# Substitutions in a minibinder against the Arp2/3 complex 34 kDa subunit

Target, the Arp2/3 complex 34 kDa subunit from the PX clade: MAAPFDRAFDALREGRGGSVPPAAIPWRKNEVVYVVPQADRVTVIFAIDFTESDERAIAKSFLMEFVDAQRVANNSPPCTFTPDAPLELKSMPMPPSHTPVGFLSFVIFPQHVDRGRQEKTITLLTGFRNYLHYHLKATKTYMHMRMRKRVVGLLQVLNRAVPEEEAKAKKTAKGRTFNRG

Starting minibinder, 92 residues: GFRRYVVGLRDGVPPGLLSEDDTAAFANLIRLVEEDERGLSDLDPEELDREIFAAIPAVMGSLFRILNAMPDSPAFSADDIRAFLEDRPEHV

A model of the two together, with the target as the first chain:
């Protein structure tokens, strides 16, 4: 999976920028990573997708935090997030998703891949999406747990509003008709 | 639970990498989650959701900053995430 990065980054480091063709790498379900080499830089673009609307909202929030973290980090590649495909992708295959959350673009200059930095840069590029995925899922799981607690509480209130005849039948069966505390 | 997950993330950060702002972000989220789990929050449920949802991105910003500095850090191990998700059957 790292070979397209290595080819583009090796060329950039060796002063052969732009001699390597662009690549579109399938990454996750409905996602593509584009590696777009140029004479003086390599632009790496993630087409990020999440299916569920709550996941999409969480993802936008987390991606903005990532861009902010990248901007203040020393020696980190510049990073931007856009809802529409960047111009670098005009001639590239479209991502499988018609409605991605958006596009995260990194600009890799020679200082990010020289003096032994290339492995760290590739590790960042390949690792951040996993961090995004797993922390997003943990967040969603927690929020769903909170929503389920609220729904259970509401149903318990509605059940107390049943007619007296039904309340008698419910009372004689078992005193605690609500599951889980 | 989620509190243990967040505490595990904080405790996994190498000494000296947490700024005062990072420390405050973790403390705020941990407090909100703890109050939620113990039923001690004075906020109505929708407002507590908003407070927690706002506090989570602040912690994520800290984690992303530390990821940039130390991509191999144990703080980014999936162990605590996997433990939390394994207690919840609807996760994948």
């Amino acid at each position: 999976m790292a070979a397209p990065f290595d080819r583009a980054f090796d060329a950039l480091r060796e002063g052969r920028g732009g001699s390597v063709p662009p690549a579109a790498i399938p990454w996750r379900k409905n996602e593509v990573v584009y590696v777009v080499p140029q004479a003086d830089r390599v632009t790496v673009i993630f087409a990020i997708d999440f299916t569920e609307s709550d996941e999409r909202a969480i993802a936008k929030s987390f991606l903005m935090e990532f861009v902010d973290a990248q901007r203040v980090a020393n020696n980190s590649p510049p990073c931007t997030f856009t809802p529409d495909a960047p111009l670098e992708l005009k001639s590239m295959p479209m991502p499988p998703s018609h409605t991605p959350v958006g596009f995260l673009s990194f600009v890799i200059f020679p200082q990010h891949v020289d003096r032994g930095r290339q492995e760290k840069t590739i590790t960042l590029l390949t690792g951040f999406r996993n961090y995004l995925h797993y922390h997003l899922k943990a967040t969603k799981t927690y929020m769903h747990m909170r929503m389920r607690k609220r729904v259970v509480g509401l149903l318990q209130v509605l059940n107390r509003a049943v007619p007296e005849e039904e309340a008698k039948a419910k009372k004689t069966a078992k005193g605690r008709t609500f599951n889980r505390g | 639970g989620f509190r243990r997950y967040v505490v595990g993330l904080r405790d996994g950060v190498p000494p000296g990498l947490l700024s005062e702002d990072d420390t405050a972000a973790f403390a705020n989220l941990i407090r909100l989650v703890e109050e939620d789990e113990r039923g001690l929050s004075d906020l109505d449920p929708e407002e507590l959701d908003r407070e927690i949802f706002a506090a989570i991105p602040a912690v994520m910003g800290s984690l992303f900053r530390i990821l940039n500095a130390m991509p191999d850090s144990p703080a980014f191990s999936a162990d605590d995430i996997r433990a939390f998700l394994e207690d919840r059957p609807e996760h994948v």

The site lies mainly on two helical stretches of the target. One runs from Ile58 to Val72 and presents Phe62, Glu65 and Phe66. The other runs from Arg117 to Arg150 and includes Tyr131, His135, Tyr142 and Arg146. The binder faces them with four helices.

Every structure and outcome here is computed, and none is measured. Each step makes a substitution in the incumbent, meaning the best design so far, and is judged against it.

## Helix 1, helix 3 and the tail

The first step changes binder Phe2 to Leu. This helix 1 phenylalanine rests against target Ala138 and Tyr142. The variant scores far below the starting design, and no reliable bound arrangement emerges. Leucine is still hydrophobic, so the likely loss is the size and flat face of the ring beside Tyr142.

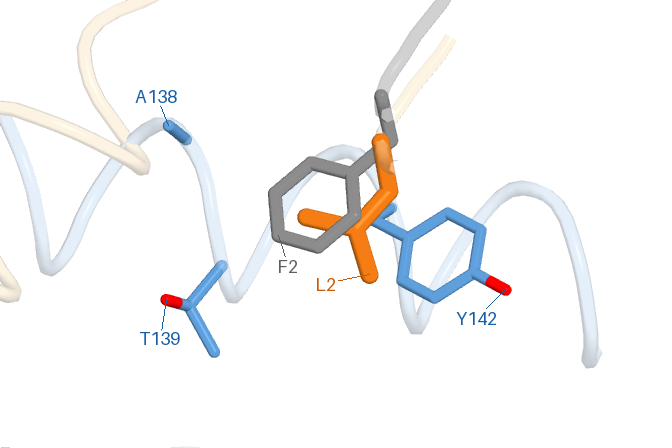
Binder Phe2 to Leu, overlaid on the earlier pose, with the old side chain gray, the new one orange, and target Ala138, Thr139 and Tyr142 blue. These views use one predicted model apiece and draw its polar contacts as dashes; the text follows the consensus of the predictions, so the two can differ.

Next comes binder Gly61 to Ala, in helix 3, where the glycine only grazes target Glu65 and Ala69. This is predicted to weaken binding greatly, and the binder can no longer be placed with confidence. Alanine usually suits a helix, but here the two proteins may approach too closely to admit even a methyl group.

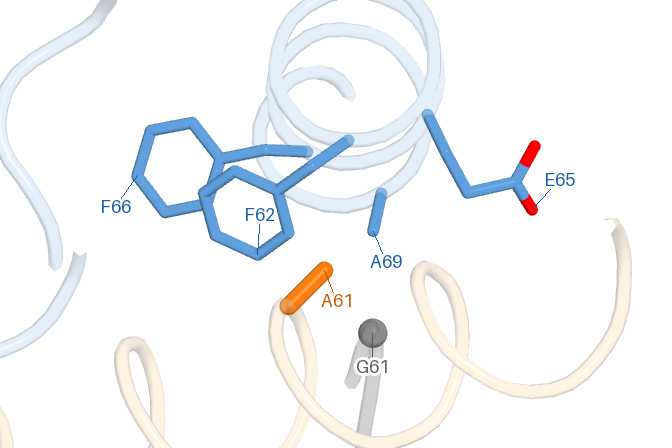
Binder Gly61 to Ala, with target Phe62, Glu65, Phe66 and Ala69.

In the binder's C-terminal loop, Arg88 lies against target Thr141 and Met145. Changing Arg88 to Lys leaves the score about level, and the starting design stays. The lysine finds no lasting partner, the pose shifts, and binder Pro71 and Phe84 lose touch with target Thr123 and Thr141, respectively. That suggests these particular contacts are dispensable.

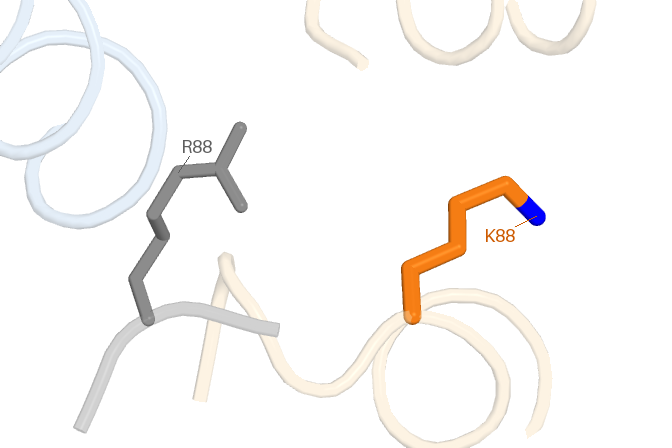
Binder Arg88 to Lys, with the old binder overlaid on the new pose and no target residue near enough to draw.

## Around target His135, Tyr142 and Ala69

Binder Leu9 to Gly removes a helix 1 side chain that leans on target His135. Binding is predicted to diminish sharply, with no trustworthy pose to inspect. Glycine offers the histidine ring little to pack against and may also loosen the helix.

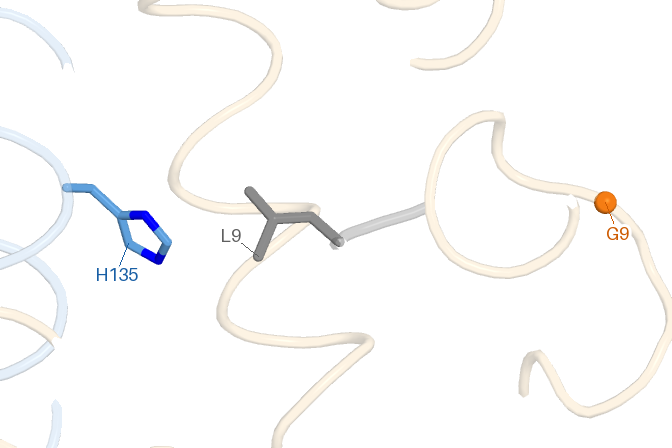
Binder Leu9 to Gly, overlaid on the earlier pose beside target His135.

Binder Asp36, in helix 2, forms a hydrogen bond to target Tyr142 and a salt bridge with target Arg146. Changing Asp36 to Asn gives a design that scores far below the incumbent and has no dependable placement. Asparagine is about the same size and can still form hydrogen bonds, so the missing negative charge opposite Arg146 is the probable cause.

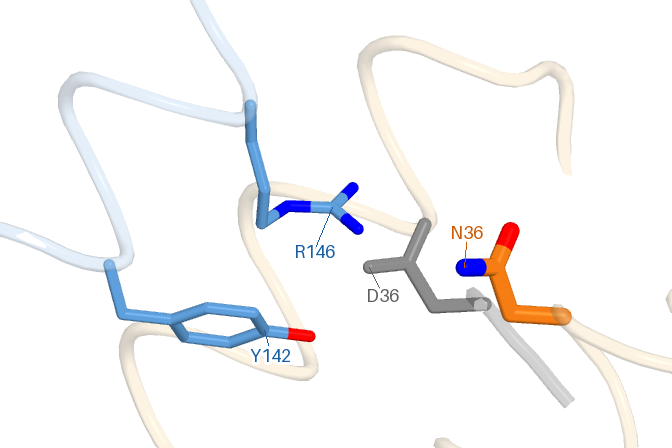
Binder Asp36 to Asn, overlaid on the earlier pose with target Tyr142 and Arg146.

Back in helix 1, the next step takes binder Tyr5 to Phe. The tyrosine sits against target His135 and Ala138 and makes a hydrogen bond to the histidine. The substitution is predicted to weaken binding severely, leaving the pose uncertain. Only the hydroxyl is gone, which points to that hydrogen bond as important.

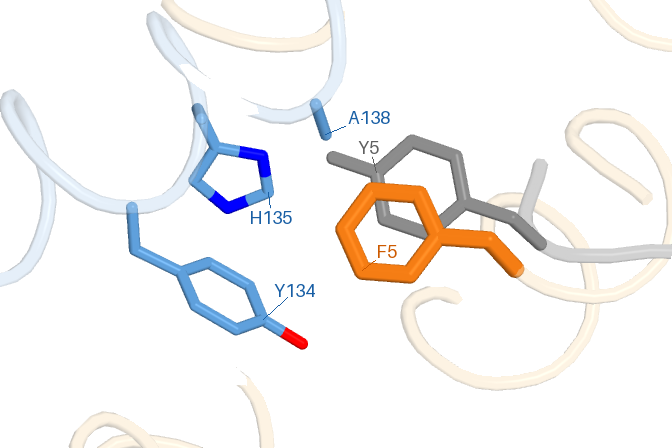
Binder Tyr5 to Phe, with target Tyr134, His135 and Ala138.

Binder Arg65 to Asn alters a helix 3 residue that just brushes target Ala69. The result scores far below the incumbent, with no convincing bound structure. So slight a contact does not explain the drop, though asparagine's poor fit to helices or the lost charge might contribute.

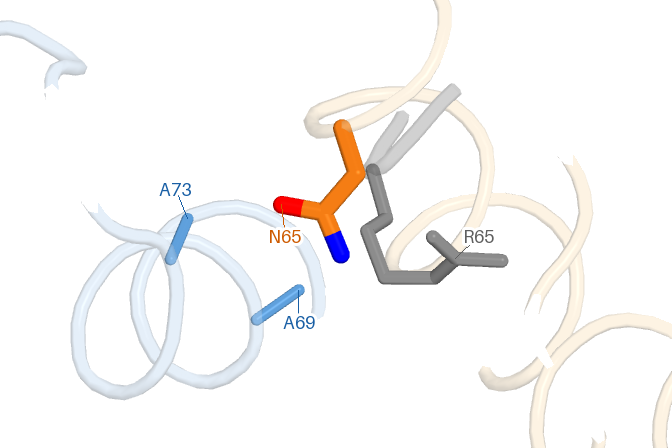
Binder Arg65 to Asn, with target Ala69 and Ala73.

Binder Phe2 to Ile revisits the ring that meets target Ala138 and Tyr142. This is predicted to diminish binding greatly, and the complex cannot be modelled reliably. Leucine and isoleucine branch differently yet fare alike, supporting the idea that this position needs the larger aromatic surface.

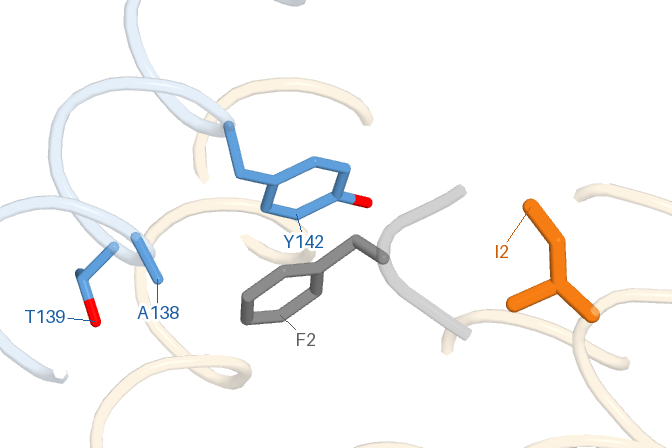
Binder Phe2 to Ile, overlaid on the earlier pose with target Ala138, Thr139 and Tyr142.

Binder Tyr5 to Val replaces both the ring against target His135 and Ala138 and its hydroxyl with a short, branched side chain. It scores far below the starting design, which remains the incumbent, and its pose is unresolved. Like phenylalanine, valine cannot make a side-chain hydrogen bond to His135, and it probably gives up packing as well.

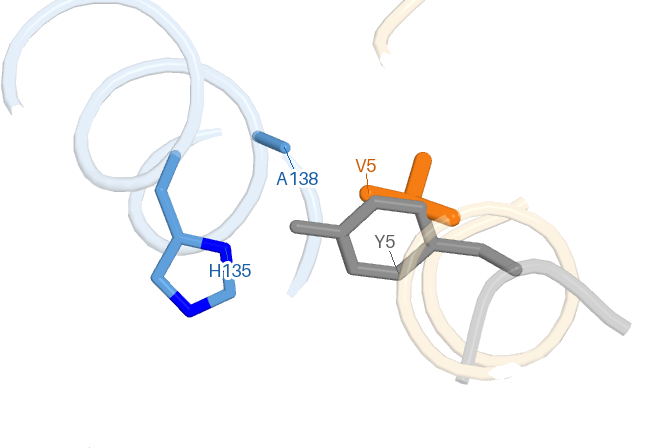
Binder Tyr5 to Val, with target His135 and Ala138.

## Along the target helix from Arg146 to His135

Near the start of helix 3, binder Leu48 lies against target Arg146. Changing Leu48 to Ala is predicted to strengthen binding, and this variant becomes the incumbent.

The alanine hardly reaches Arg146, but the surroundings rearrange. Binder Phe53 now meets target Tyr142 and Arg146, and binder Leu63 meets target Tyr131. Meanwhile, binder Ile52 leaves Arg146, and binder Phe84 leaves target Ala138 and Thr141. A small, helix-friendly residue plausibly lets helix 3 settle differently, so the benefit may come through its neighbours.

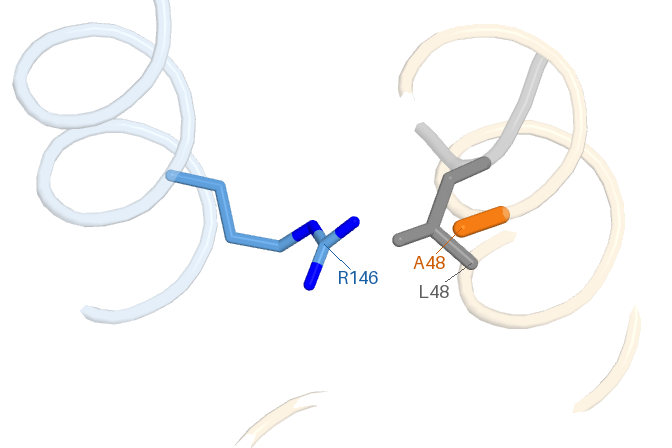
Binder Leu48 to Ala, beside target Arg146.

With Ala48 carried forward, binder Leu9 to Asp puts a carboxylate where the leucine touches target His135. The design scores far below the new incumbent and yields no credible pose. Aspartate can pair with histidine in principle, but taken with the glycine result, this suggests the position needs nonpolar bulk, good helix propensity or both.

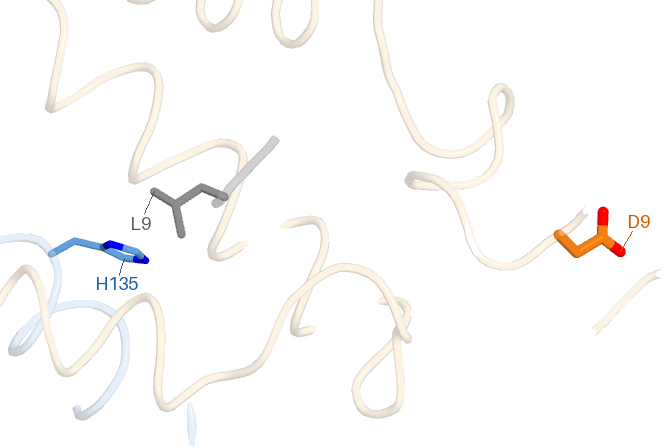
Binder Leu9 to Asp, overlaid on the earlier pose beside target His135.

## The middle of helix 3

In the incumbent, binder Phe53 nestles against target Tyr142, Met143 and Arg146. Changing Phe53 to Glu is predicted to weaken binding drastically, and no new contacts can be assigned with confidence. Any attraction to the nearby arginine apparently cannot repay the loss of aromatic packing and the cost of partly burying a charge.

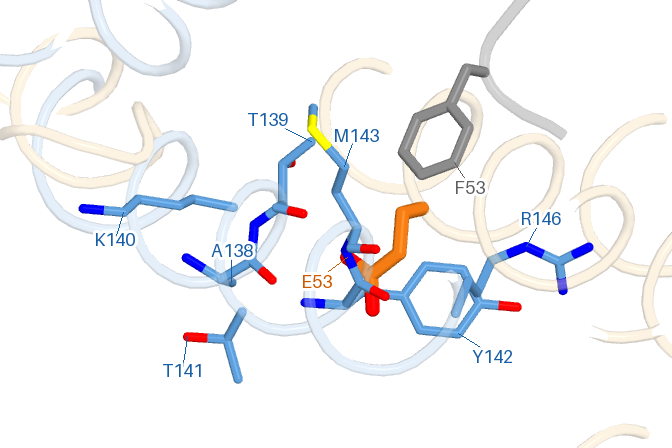
Binder Phe53 to Glu, overlaid on the earlier pose, with target residues including Thr139, Tyr142, Met143 and Arg146.

Binder Phe64 to His changes a ring that sits among target Phe62, Glu65, Phe66 and Tyr131. It scores far below the incumbent, with the binder's position left in doubt. Histidine is aromatic too, but it is smaller and more polar, and this largely hydrophobic cluster probably leaves its nitrogens without good partners.

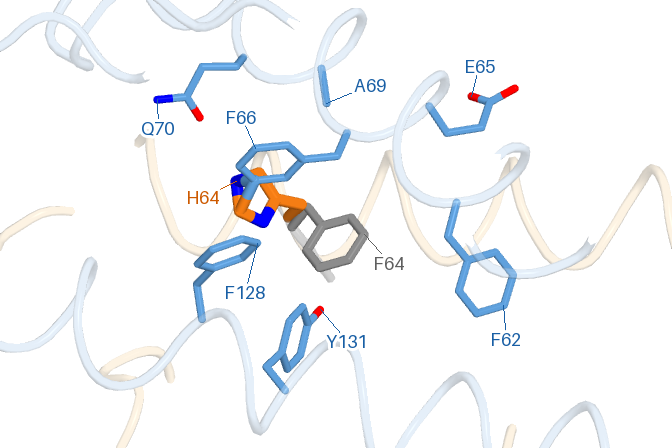
Binder Phe64 to His, with target residues including Phe62, Glu65, Phe66, Phe128 and Tyr131.

Binder Pro57 sits within helix 3, against target Glu65. Changing Pro57 to Thr is predicted to boost binding greatly, and Thr57 joins Ala48 in the incumbent.

The threonine rests on target Phe62. Binder Asp36 recovers its hydrogen bond to target Tyr142 and presses against Arg146, while binder Pro45 regains contact with target Arg150. Binder Phe53 moves off target Tyr142, Met143 and Arg146. Proline lacks the backbone NH that a helix uses for hydrogen bonding, so replacing it may relax helix 3 into a better fit. That effect cannot be separated from threonine's own packing.

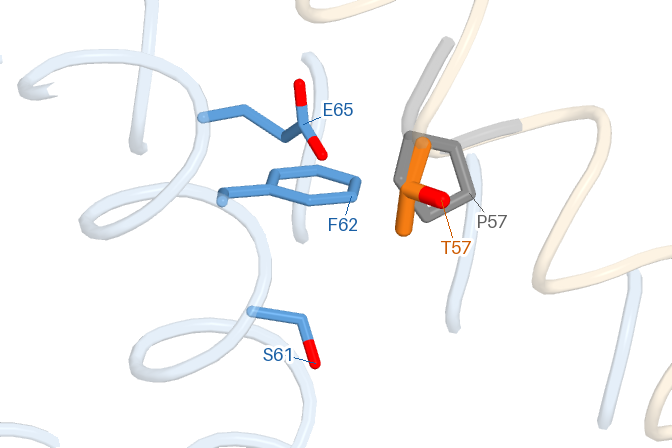
Binder Pro57 to Thr, with target Ser61, Phe62 and Glu65.

## The loop after helix 4

Binder Asp87 to Phe swaps a charged loop residue, which has no persistent target contact, for an aromatic one. The variant scores far above the incumbent and replaces it.

Phe87 has no persistent target contact either, but the pose shifts. Binder Tyr5 picks up target Tyr134, and binder Asn68 gains packing against target Phe66 and a backbone hydrogen bond with target Ser76. Binder Leu63 and Leu67 leave target Tyr131, and Leu67 also leaves target Phe128. Direct contacts at position 87 do not account for the gain, which may come from a change in how the binder's C-terminal region is arranged.

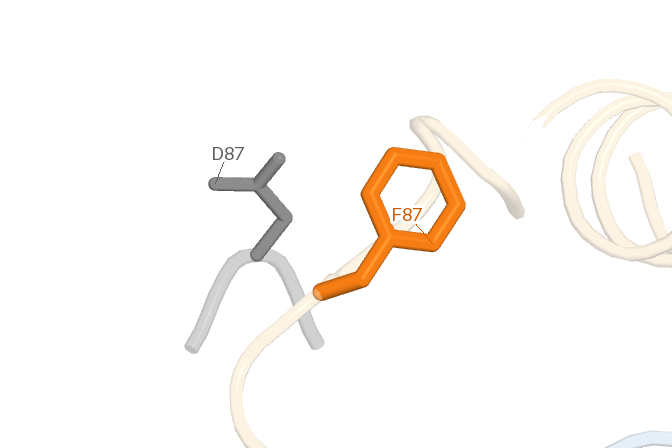
Binder Asp87 to Phe, with the old binder overlaid on the new pose and no target residue near enough to draw.

## The whole interface

The best design carries Leu48 to Ala, Pro57 to Thr and Asp87 to Phe. It scores far above the start, and its interface is predicted with confidence.

Its sequence: GFRRYVVGLRDGVPPGLLSEDDTAAFANLIRLVEEDERGLSDLDPEEADREIFAAITAVMGSLFRILNAMPDSPAFSADDIRAFLEFRPEHV

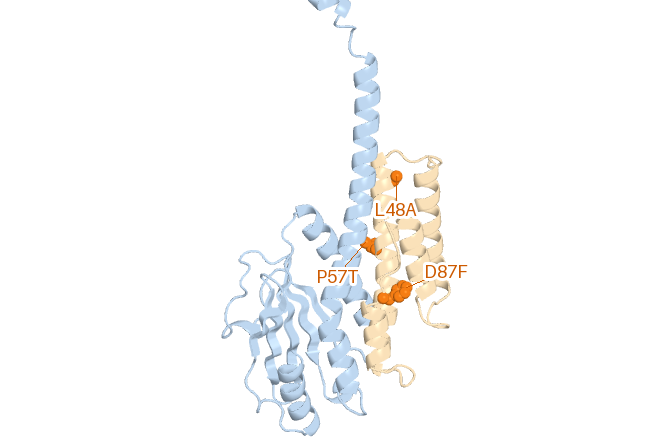
The final complex, with the target pale blue, the binder pale orange and the side chains that differ from the start as orange spheres.

Helix 4 now occupies a different part of the target. At the start, binder Ile81, Phe84 and Leu85 contact the stretch from target Tyr134 to Tyr142. In the final model, Ile81 meets target Lys120, Thr123 and Leu124, while Phe84 and Leu85 cover target Tyr131. In helix 3, binder Phe53 ends up against target Ile58, Ser61, Phe62 and Thr139.

For this target, the predictions favor a hydrophobic, aromatic-rich binder face with a few well-placed polar groups. Helix 1 does best with Phe2 against target Tyr142, and with hydroxyl-bearing Tyr5 and nonpolar Leu9 at target His135. Helix 3 does best with phenylalanines at 53 and 64, both of which end up touching target Phe62. The target's basic patch suits acidic partners: binder Asp36 pairs with Arg146, and binder Asp49, which is never varied, pairs with Arg146 and Arg150.

Elsewhere on the binder, the predictions favor small residues at 48 (alanine) and 61 (glycine), threonine over proline at 57 and, for less clear reasons, arginine at 65 and phenylalanine at 87. Position 88 tolerates lysine in the starting design. They argue against trading the helix 1 rings for aliphatic side chains, removing the Tyr5 hydroxyl or the Asp36 charge, adding bulk at 61, and putting polar or charged residues at 9, 53 or 64.